# Nanobody substitutions against a DUF4783 domain-containing protein

The target was a DUF4783 domain-containing protein from Bacteroidota.

Target sequence: MIIPILFFYSFSLFSLSDKTKDNIPEVIITAIKTGNAKELAKYFNQNVELVILNQEDVYSKAQAELIIKDFFAKNTPSDFSVLHQGGKEGARFAVGEIKTNNGNYRIFFLLKIINEQPYIHQFRVEKQ

Starting nanobody, numbered sequentially along the chain: EVQLVESGGGLVQAGGSLRLSCVASGIINNRRVLAWYRQPPGNERDWVATIFSEYAFYADSVKGRFTVSRDNAKNTLYLQMNSLEPEDTATYYCWDFNTKIWGQGTLVTVSS

The two are predicted to dock like this:
């Protein structure tokens, strides 16, 4: 009789899947909070619009990683909090505050969900 | 000084429509992240809709009935509200995430 194991497995899958669909993926939040440009860039779209302070353009995923890495090197994060978020299936947005050794910044980012995978299409960092 | 001024609220019967406007004294462009919130009587402000670049986002309670849009030439954010329900009764506020500025609100009352 194997019923108890199957029940436990089914319950766990259902709970996890539902929560991750509706929220900004925790791995993205953690990457920002820890200044991990490599991990964050895994979620960049192939072309991503970056606004980093006064520099704005559309960059390749690889270029965007380098730009974010430079930002985190000059502004080492100590905390990141999501202040507002919204959206559901297909697209989501977030507005947050990052605290760094060089001041605080407002972060805006926009995700699109394609085949259940999140892709960052816009990422903006502005002075508070 | 940047200000947001809402208008278009009023009394409407259930099933009706209203269009709210929010005129900004500063420039609205695709880089502004703007939202509608509402505050039902005796309750806290609830998120309604956000426009982020060309993308629109909605709370579940209004999806399919409300449409957020903007006209950058007029510095105006709109909320088209269709199929209104009594539960939509609230003061509606415009919010600018970039400047952290609220408008003064416009009252919408939906009667049975």
């Amino acid at each position: 009789m194997i019923i108890p194991i199957l029940f436990f497995y089914s319950f766990s899958l259902f709970s996890l899947s539902d929560k991750t669909k509706d929220n900004i993926p925790e791995v993205i939040i953690t990457a920002i909070k820890t200044g991990n440009a490599k991990e964050l860039a895994k979620y960049f779209n192939q072309n991503v619009e970056l606004v980093i302070l006064n520099q704005e353009d559309v960059y390749s995923k690889a270029q965007a990683e380098l730009i974010i890495k430079d930002f985190f090197a000059k502004n080492t994060p100590s905390d990141f909090s999501v202040l507002h978020q919204g959206g559901k299936e297909g697209a989501r947005f977030a507005v947050g505050e990052i605290k760094t050794n060089n001041g605080n910044y407002r972060i805006f980012f926009l995700l699109k969900i394609i085949n259940e995978q999140p892709y960052i299409h816009q990422f903006r960092v502005e002075k508070q | 000084e940047v200000q947001l001024v809402e208008s278009g609220g009023g009394l409407v019967q259930a099933g009706g429509s209203l269009r709210l406007s929010c005129v900004a004294s500063g420039i609205i462009n695709n880089r502004r992240v703007l939202a509608w919130y509402r505050q039902p009587p005796g309750n806290e402000r609830d998120w309604v809709a956000t426009i982020f670049s060309e993308y629109a986002f909605y709370a579940d309670s209004v999806k399919g009935r409300f449409t957020v849009s903007r006209d950058n030439a007029k510095n105006t954010l709109y909320l088209q509200m269709n199929s209104l329900e009594p539960e939509d009764t609230a003061t509606y506020y415009c919010w600018d995430f970039n400047t952290k500025i609220w408008g003064q609100g416009t009252l919408v009352t939906v009667s049975s």

All structures and binding outcomes here were computed, and none was measured experimentally.

## CDR3 and CDR1 against the target's strands

The first variant, Lys100Glu, changed a CDR3 lysine that lay against the similarly charged target Arg106. It was predicted to boost binding and became the incumbent, the best design so far. Glu100 formed a salt bridge with that arginine, so trading repulsion for attraction probably helped, although contacts also shifted elsewhere.

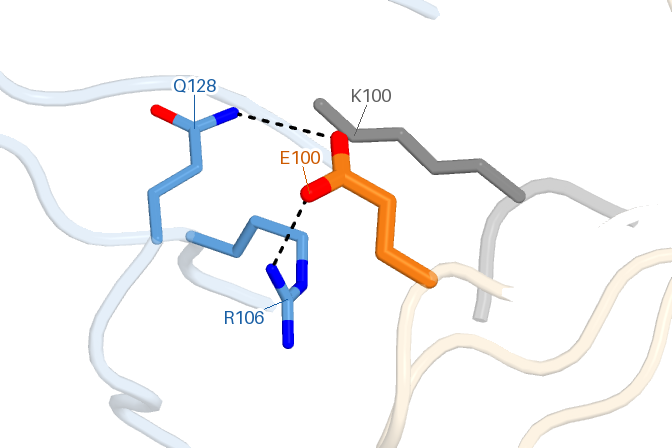
Lys100Glu near target Arg106 and Gln128, with the old side chain gray, the new one orange and target residues blue. In every panel, a dashed line is a polar contact in that particular model; only those that persist from model to model count as bonds in the text.

Val33Ile + Phe97Tyr altered a CDR1 valine resting on target Phe108 and a CDR3 ring nestled among target Val95, Arg106, Ile107, Phe108, Arg124 and Glu126. The pair greatly underperformed in silico. No reliable pose emerged, and this variant alone could not show which substitution was responsible.

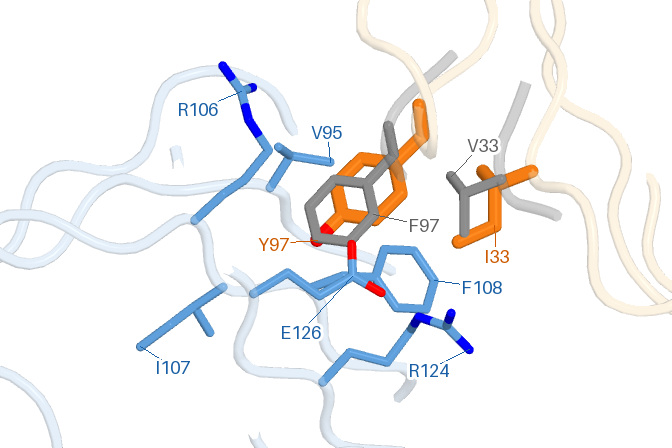
Val33Ile + Phe97Tyr with target Val95, Arg106, Phe108 and Arg124.

## The CDR2 aromatics

Phe57Tyr added a hydroxyl to a CDR2 ring lying across target Gly87, Lys88, Ala91, Arg92, Phe93 and Leu110. Predicted binding diminished sharply, and the nanobody could not be placed with confidence. This close-fitting site may have had no room for a polar tip.

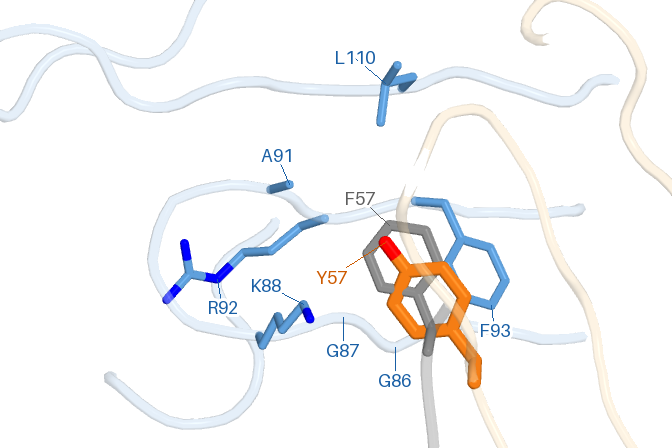
Phe57Tyr with target Gly87, Ala91, Phe93 and Leu110.

Phe52Tyr made the same change to the ring touching target Phe108, Gln122 and Arg124. It was predicted to be neutral and was not kept. Tyr52 hydrogen-bonded to target Gln122 but no longer leaned on Arg124, perhaps an even trade.

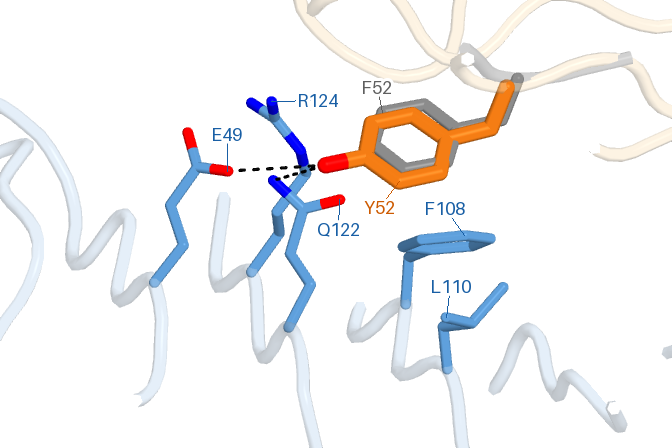
Phe52Tyr with target Phe108, Gln122 and Arg124.

Phe52Pro replaced that ring, still on target Phe108, Gln122 and Arg124, with proline. This was predicted to be strongly deleterious, leaving no dependable pose. Proline restricts the backbone and lacks an amide hydrogen, so it may have distorted CDR2.

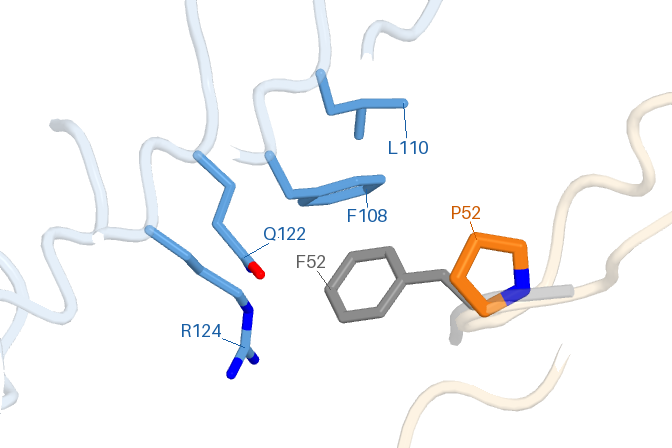
Phe52Pro laid onto the earlier design's pose, with target Phe108, Leu110, Gln122 and Arg124.

## Around target Phe108, Arg106 and Phe93

Val33Ile, now alone, lengthened the CDR1 residue on target Phe108. Predicted binding was essentially unchanged, and valine stayed. Ile33 also reached target Arg124, with no evident benefit. This pointed to Phe97Tyr, or the combination, as the source of the earlier pair's loss.

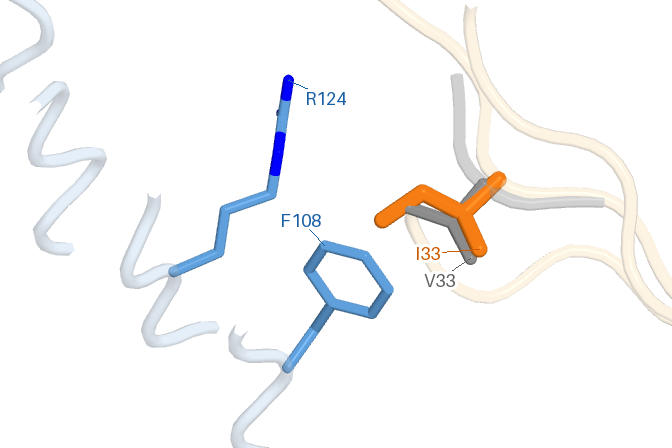
Val33Ile with target Phe108 and Arg124.

Glu100Gln removed the charge from CDR3's salt bridge to target Arg106. The variant underperformed the incumbent in silico. Gln100 still hydrogen-bonded to the arginine, but binder Phe97 and Asn98 lost their backbone hydrogen bonds to it. A looser hold by the whole loop may explain the decline.

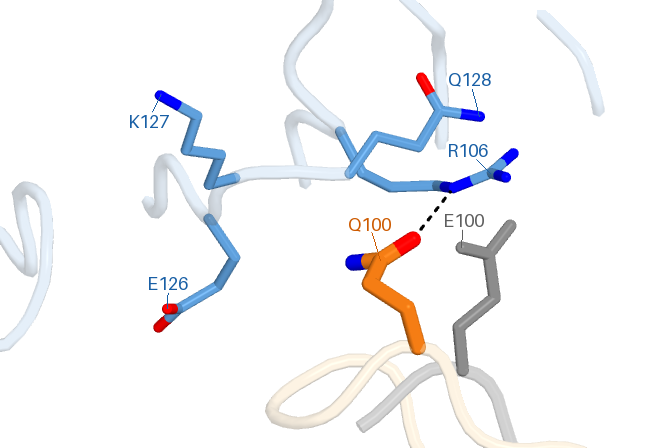
Glu100Gln with target Arg106, Glu126 and Gln128.

Phe57Ile put a branched aliphatic side chain in place of the CDR2 ring spanning target Gly87, Phe93 and Leu110. It was predicted to diminish binding severely, and the pose became uncertain. Hydrophobicity alone was apparently insufficient where a flat ring had fitted.

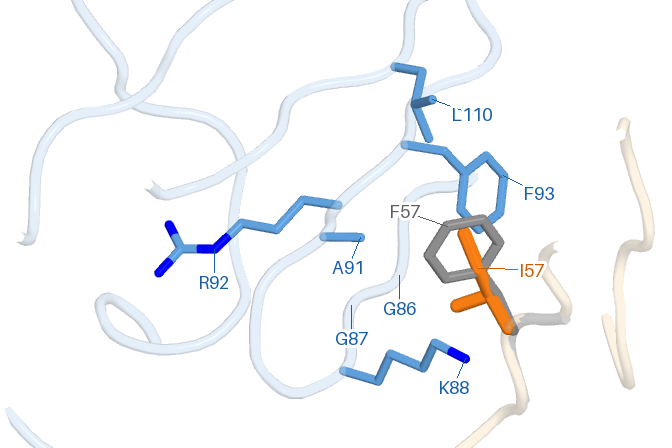
Phe57Ile laid onto the earlier design's pose, with target Gly87, Ala91, Phe93 and Leu110.

Phe97Trp enlarged the CDR3 ring seated among target Val95, Phe108 and their neighbors. It fell far short of the incumbent in silico. The pose shifted, with Trp97 contacting target Leu83, His84 and Val95, while binder Tyr37 left target His84. The indole was probably too bulky for the original site.

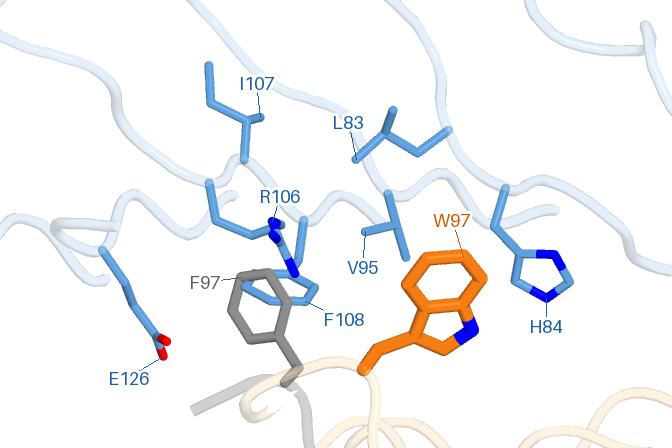
Phe97Trp with target Leu83, His84, Val95 and Phe108.

Asn98Gln extended a CDR3 residue whose backbone hydrogen-bonded to target Arg106. Predicted to be beneficial, it joined Glu100 in a new incumbent. Gln98 only grazed target Arg106 and Glu126, so the contacts did not explain the gain.

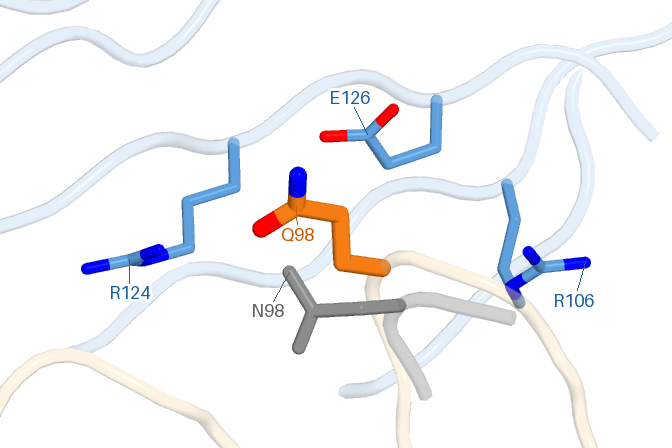
Asn98Gln with target Arg106, Arg124 and Glu126.

Val33Ile was retried in this background, where the valine already touched both target Phe108 and Arg124. This time it was predicted to be deleterious. Ile33 had the same partners, while binder Glu100 gained contact with target Gln128 and binder Phe57 lost target Arg92. The extra bulk may have nudged the interface without adding useful packing.

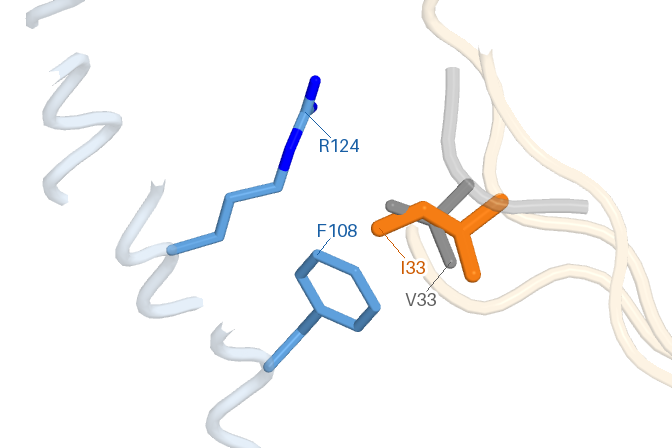
Val33Ile with target Phe108 and Arg124.

Phe97Gln placed a flexible amide where the CDR3 ring met target Val95, Ile107 and Phe108. A large loss of binding was predicted, with no trustworthy pose. Glutamine presumably could not replace the ring's broad nonpolar surface.

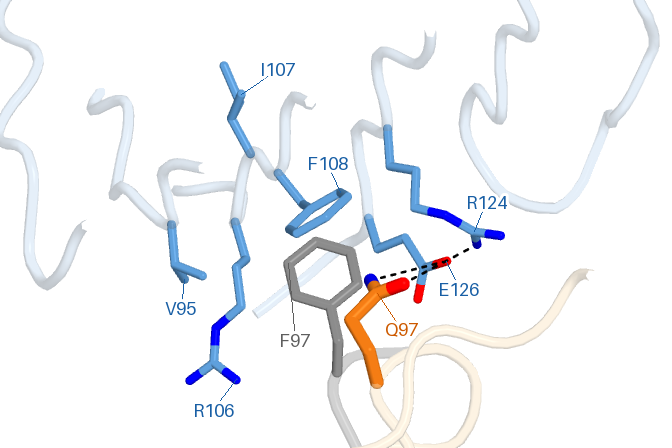
Phe97Gln with target Val95, Arg106, Ile107 and Phe108.

Asn29Thr changed a CDR1 residue with no consistent target contact. It performed on a par with the incumbent in silico and was set aside. Thr29 also stayed clear of the target, which likely explained the indifference despite small packing gains in CDR2.

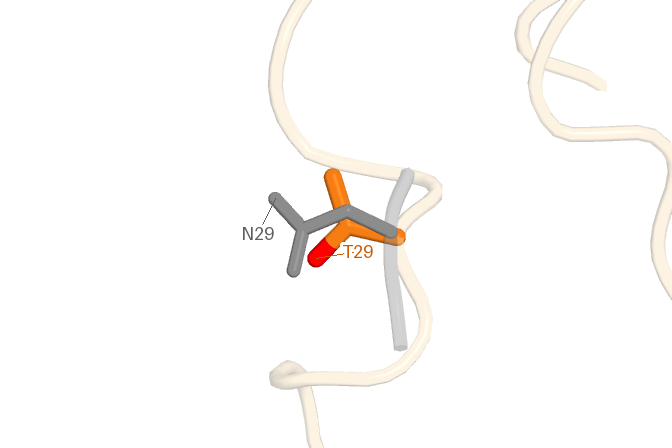
Asn29Thr, with no target residue close enough to draw.

## The CDR2 and CDR3 contact patches

Phe52Tyr + Glu100Asn changed both the CDR2 ring on target Phe108, Leu110 and Gln122 and the CDR3 salt bridge to target Arg106. Together they outperformed the incumbent in silico, and both were carried forward. Tyr52 kept its packing and hydrogen-bonded to target Glu49 and Gln122, while Asn100 rested against target Arg106 without a salt bridge. Neither substitution was isolated in this background, so neither could be credited alone, but a negative charge at position 100 was evidently dispensable.

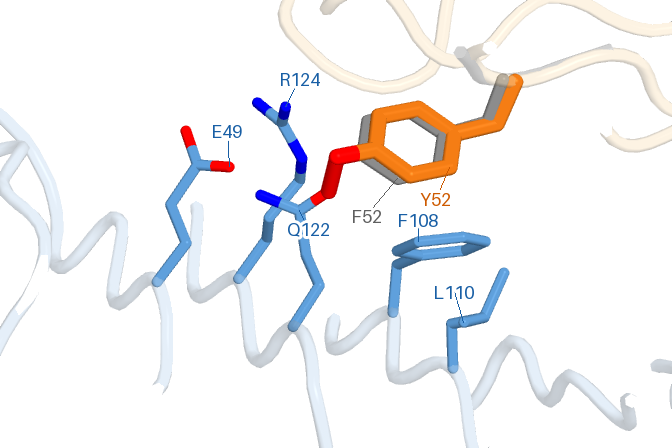
Phe52Tyr with target Glu49, Phe108, Leu110 and Gln122.

Tyr55Ser + Phe57Val shrank two CDR2 aromatics. Tyr55 had touched target Ala91 and Leu110 and hydrogen-bonded to Lys112, while Phe57 had covered the patch around target Gly87 and Phe93. The pair was predicted to diminish binding greatly. Ser55 now met target Phe93, Val57 met target Gln85, Gly86 and Phe93, and the framework residues Tyr37 and Trp47 lost packing. The loop appeared to have slid away from target Leu110, though the two effects could not be separated.

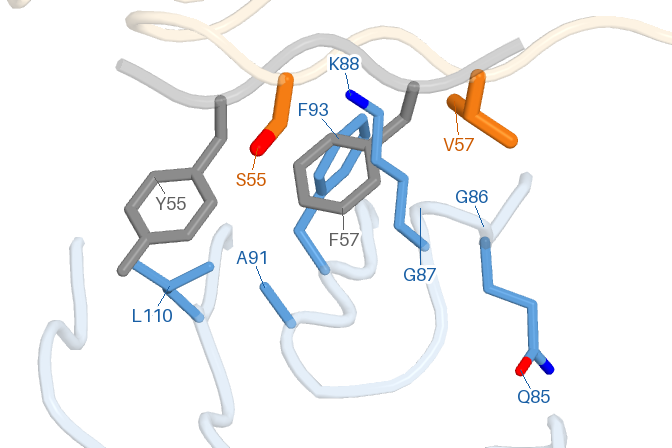
Tyr55Ser + Phe57Val with target Gly86, Ala91, Phe93 and Leu110.

Phe97Tyr, by itself, added a hydroxyl to the CDR3 ring among target Val95, Phe108 and Arg124. It underperformed in silico. Tyr97 hydrogen-bonded to the target backbone at Arg106, Phe108 and Arg124 but lost contact with Val95, and a salt bridge between binder Lys63 and target Asp22 disappeared. The new bonds may not have repaid the cost of burying a hydroxyl.

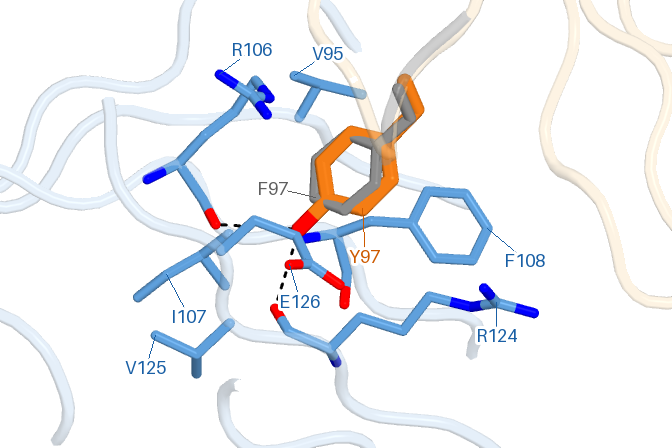
Phe97Tyr with target Val95, Arg106, Phe108 and Arg124.

Ala56Ser modified a CDR2 residue that only brushed target Lys88. The substitution was predicted to be neutral and was not adopted. Ser56 remained just as peripheral, probably leaving its hydroxyl little to do.

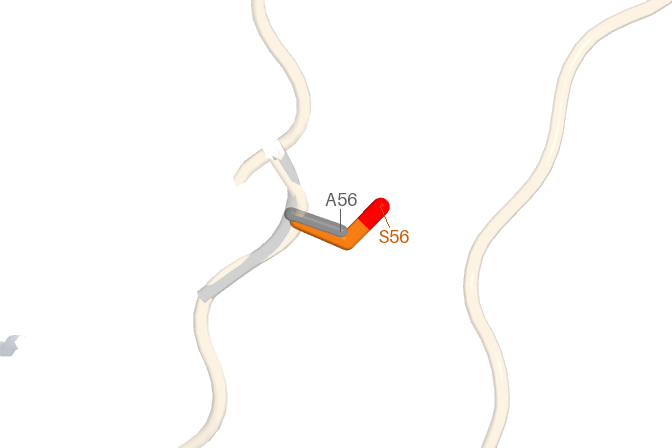
Ala56Ser, with no target residue close enough to draw.

Phe97Asp introduced a short acid where the CDR3 ring contacted target Val95, Phe108, Arg106 and Arg124. It was predicted to be highly deleterious, and no convincing pose was found. The nearby arginines apparently could not compensate for lost packing and a charge placed beside nonpolar residues.

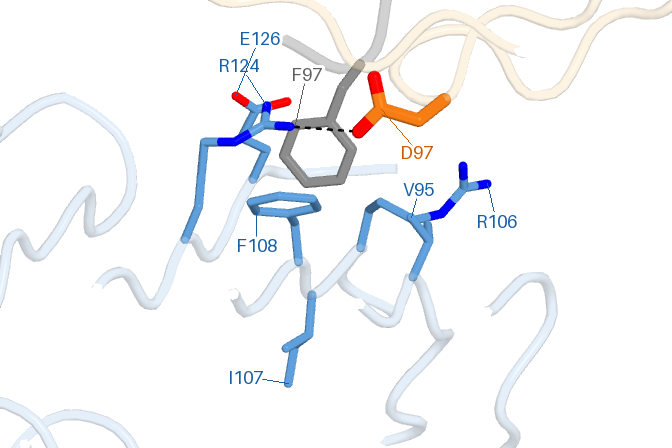
Phe97Asp with target Val95, Arg106, Phe108 and Arg124.

Tyr52Asn removed the CDR2 ring that lay on target Phe108 and Leu110 and hydrogen-bonded to Glu49 and Gln122. Predicted binding held about level, and the incumbent stood. Asn52 made only glancing contact, while target Lys112 exchanged its hydrogen bond with binder Tyr55 for a salt bridge with binder Glu54. That may have compensated, or the ring may simply have mattered little.

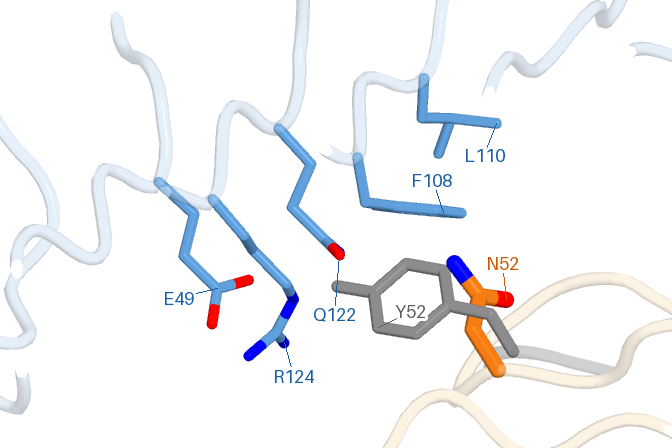
Tyr52Asn with target Glu49, Phe108, Leu110 and Gln122.

## The interface as a whole

The best design carried Phe52Tyr + Asn98Gln + Lys100Asn. It far outperformed the starting nanobody in silico, with a confidently modelled interface.

Final sequence: EVQLVESGGGLVQAGGSLRLSCVASGIINNRRVLAWYRQPPGNERDWVATIYSEYAFYADSVKGRFTVSRDNAKNTLYLQMNSLEPEDTATYYCWDFQTNIWGQGTLVTVSS

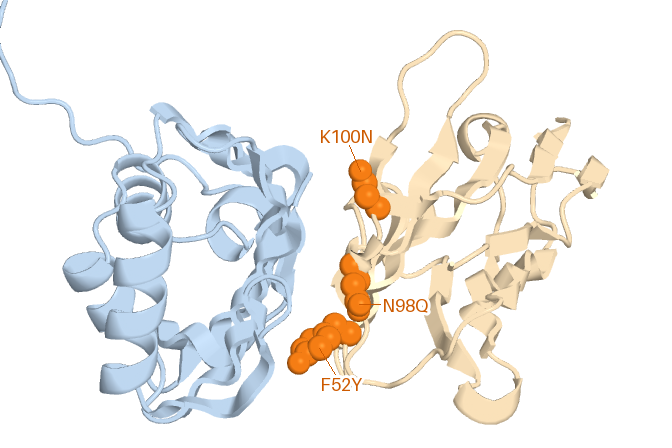
The final complex, with the target pale blue, the binder pale orange and side chains that differ from the start as orange spheres.

Above all, the predictions favored two binder phenylalanines: Phe57 across target Gly87, Ala91, Phe93 and Leu110, and Phe97 among target Val95, Arg106, Phe108 and Arg124. Every replacement tried at either position fared worse, even tyrosine. Around them, binder Arg31 paired with target Glu49 and Glu56, and binder Tyr55 bonded to target Lys112, though neither was tested alone.

Beside target Arg106, the predictions favored glutamine over asparagine at binder position 98 and a move away from lysine at position 100. Glutamate served there, as did asparagine when accompanied by Tyr52, whereas glutamine fell short of glutamate. Binder position 52 accepted phenylalanine, tyrosine or asparagine, valine was the safer choice at 33, and the substitutions at 29 and 56 made little difference. The predictions argued against proline at 52, a positive charge at 100, and any change to the size or polarity of the rings at 57 and 97.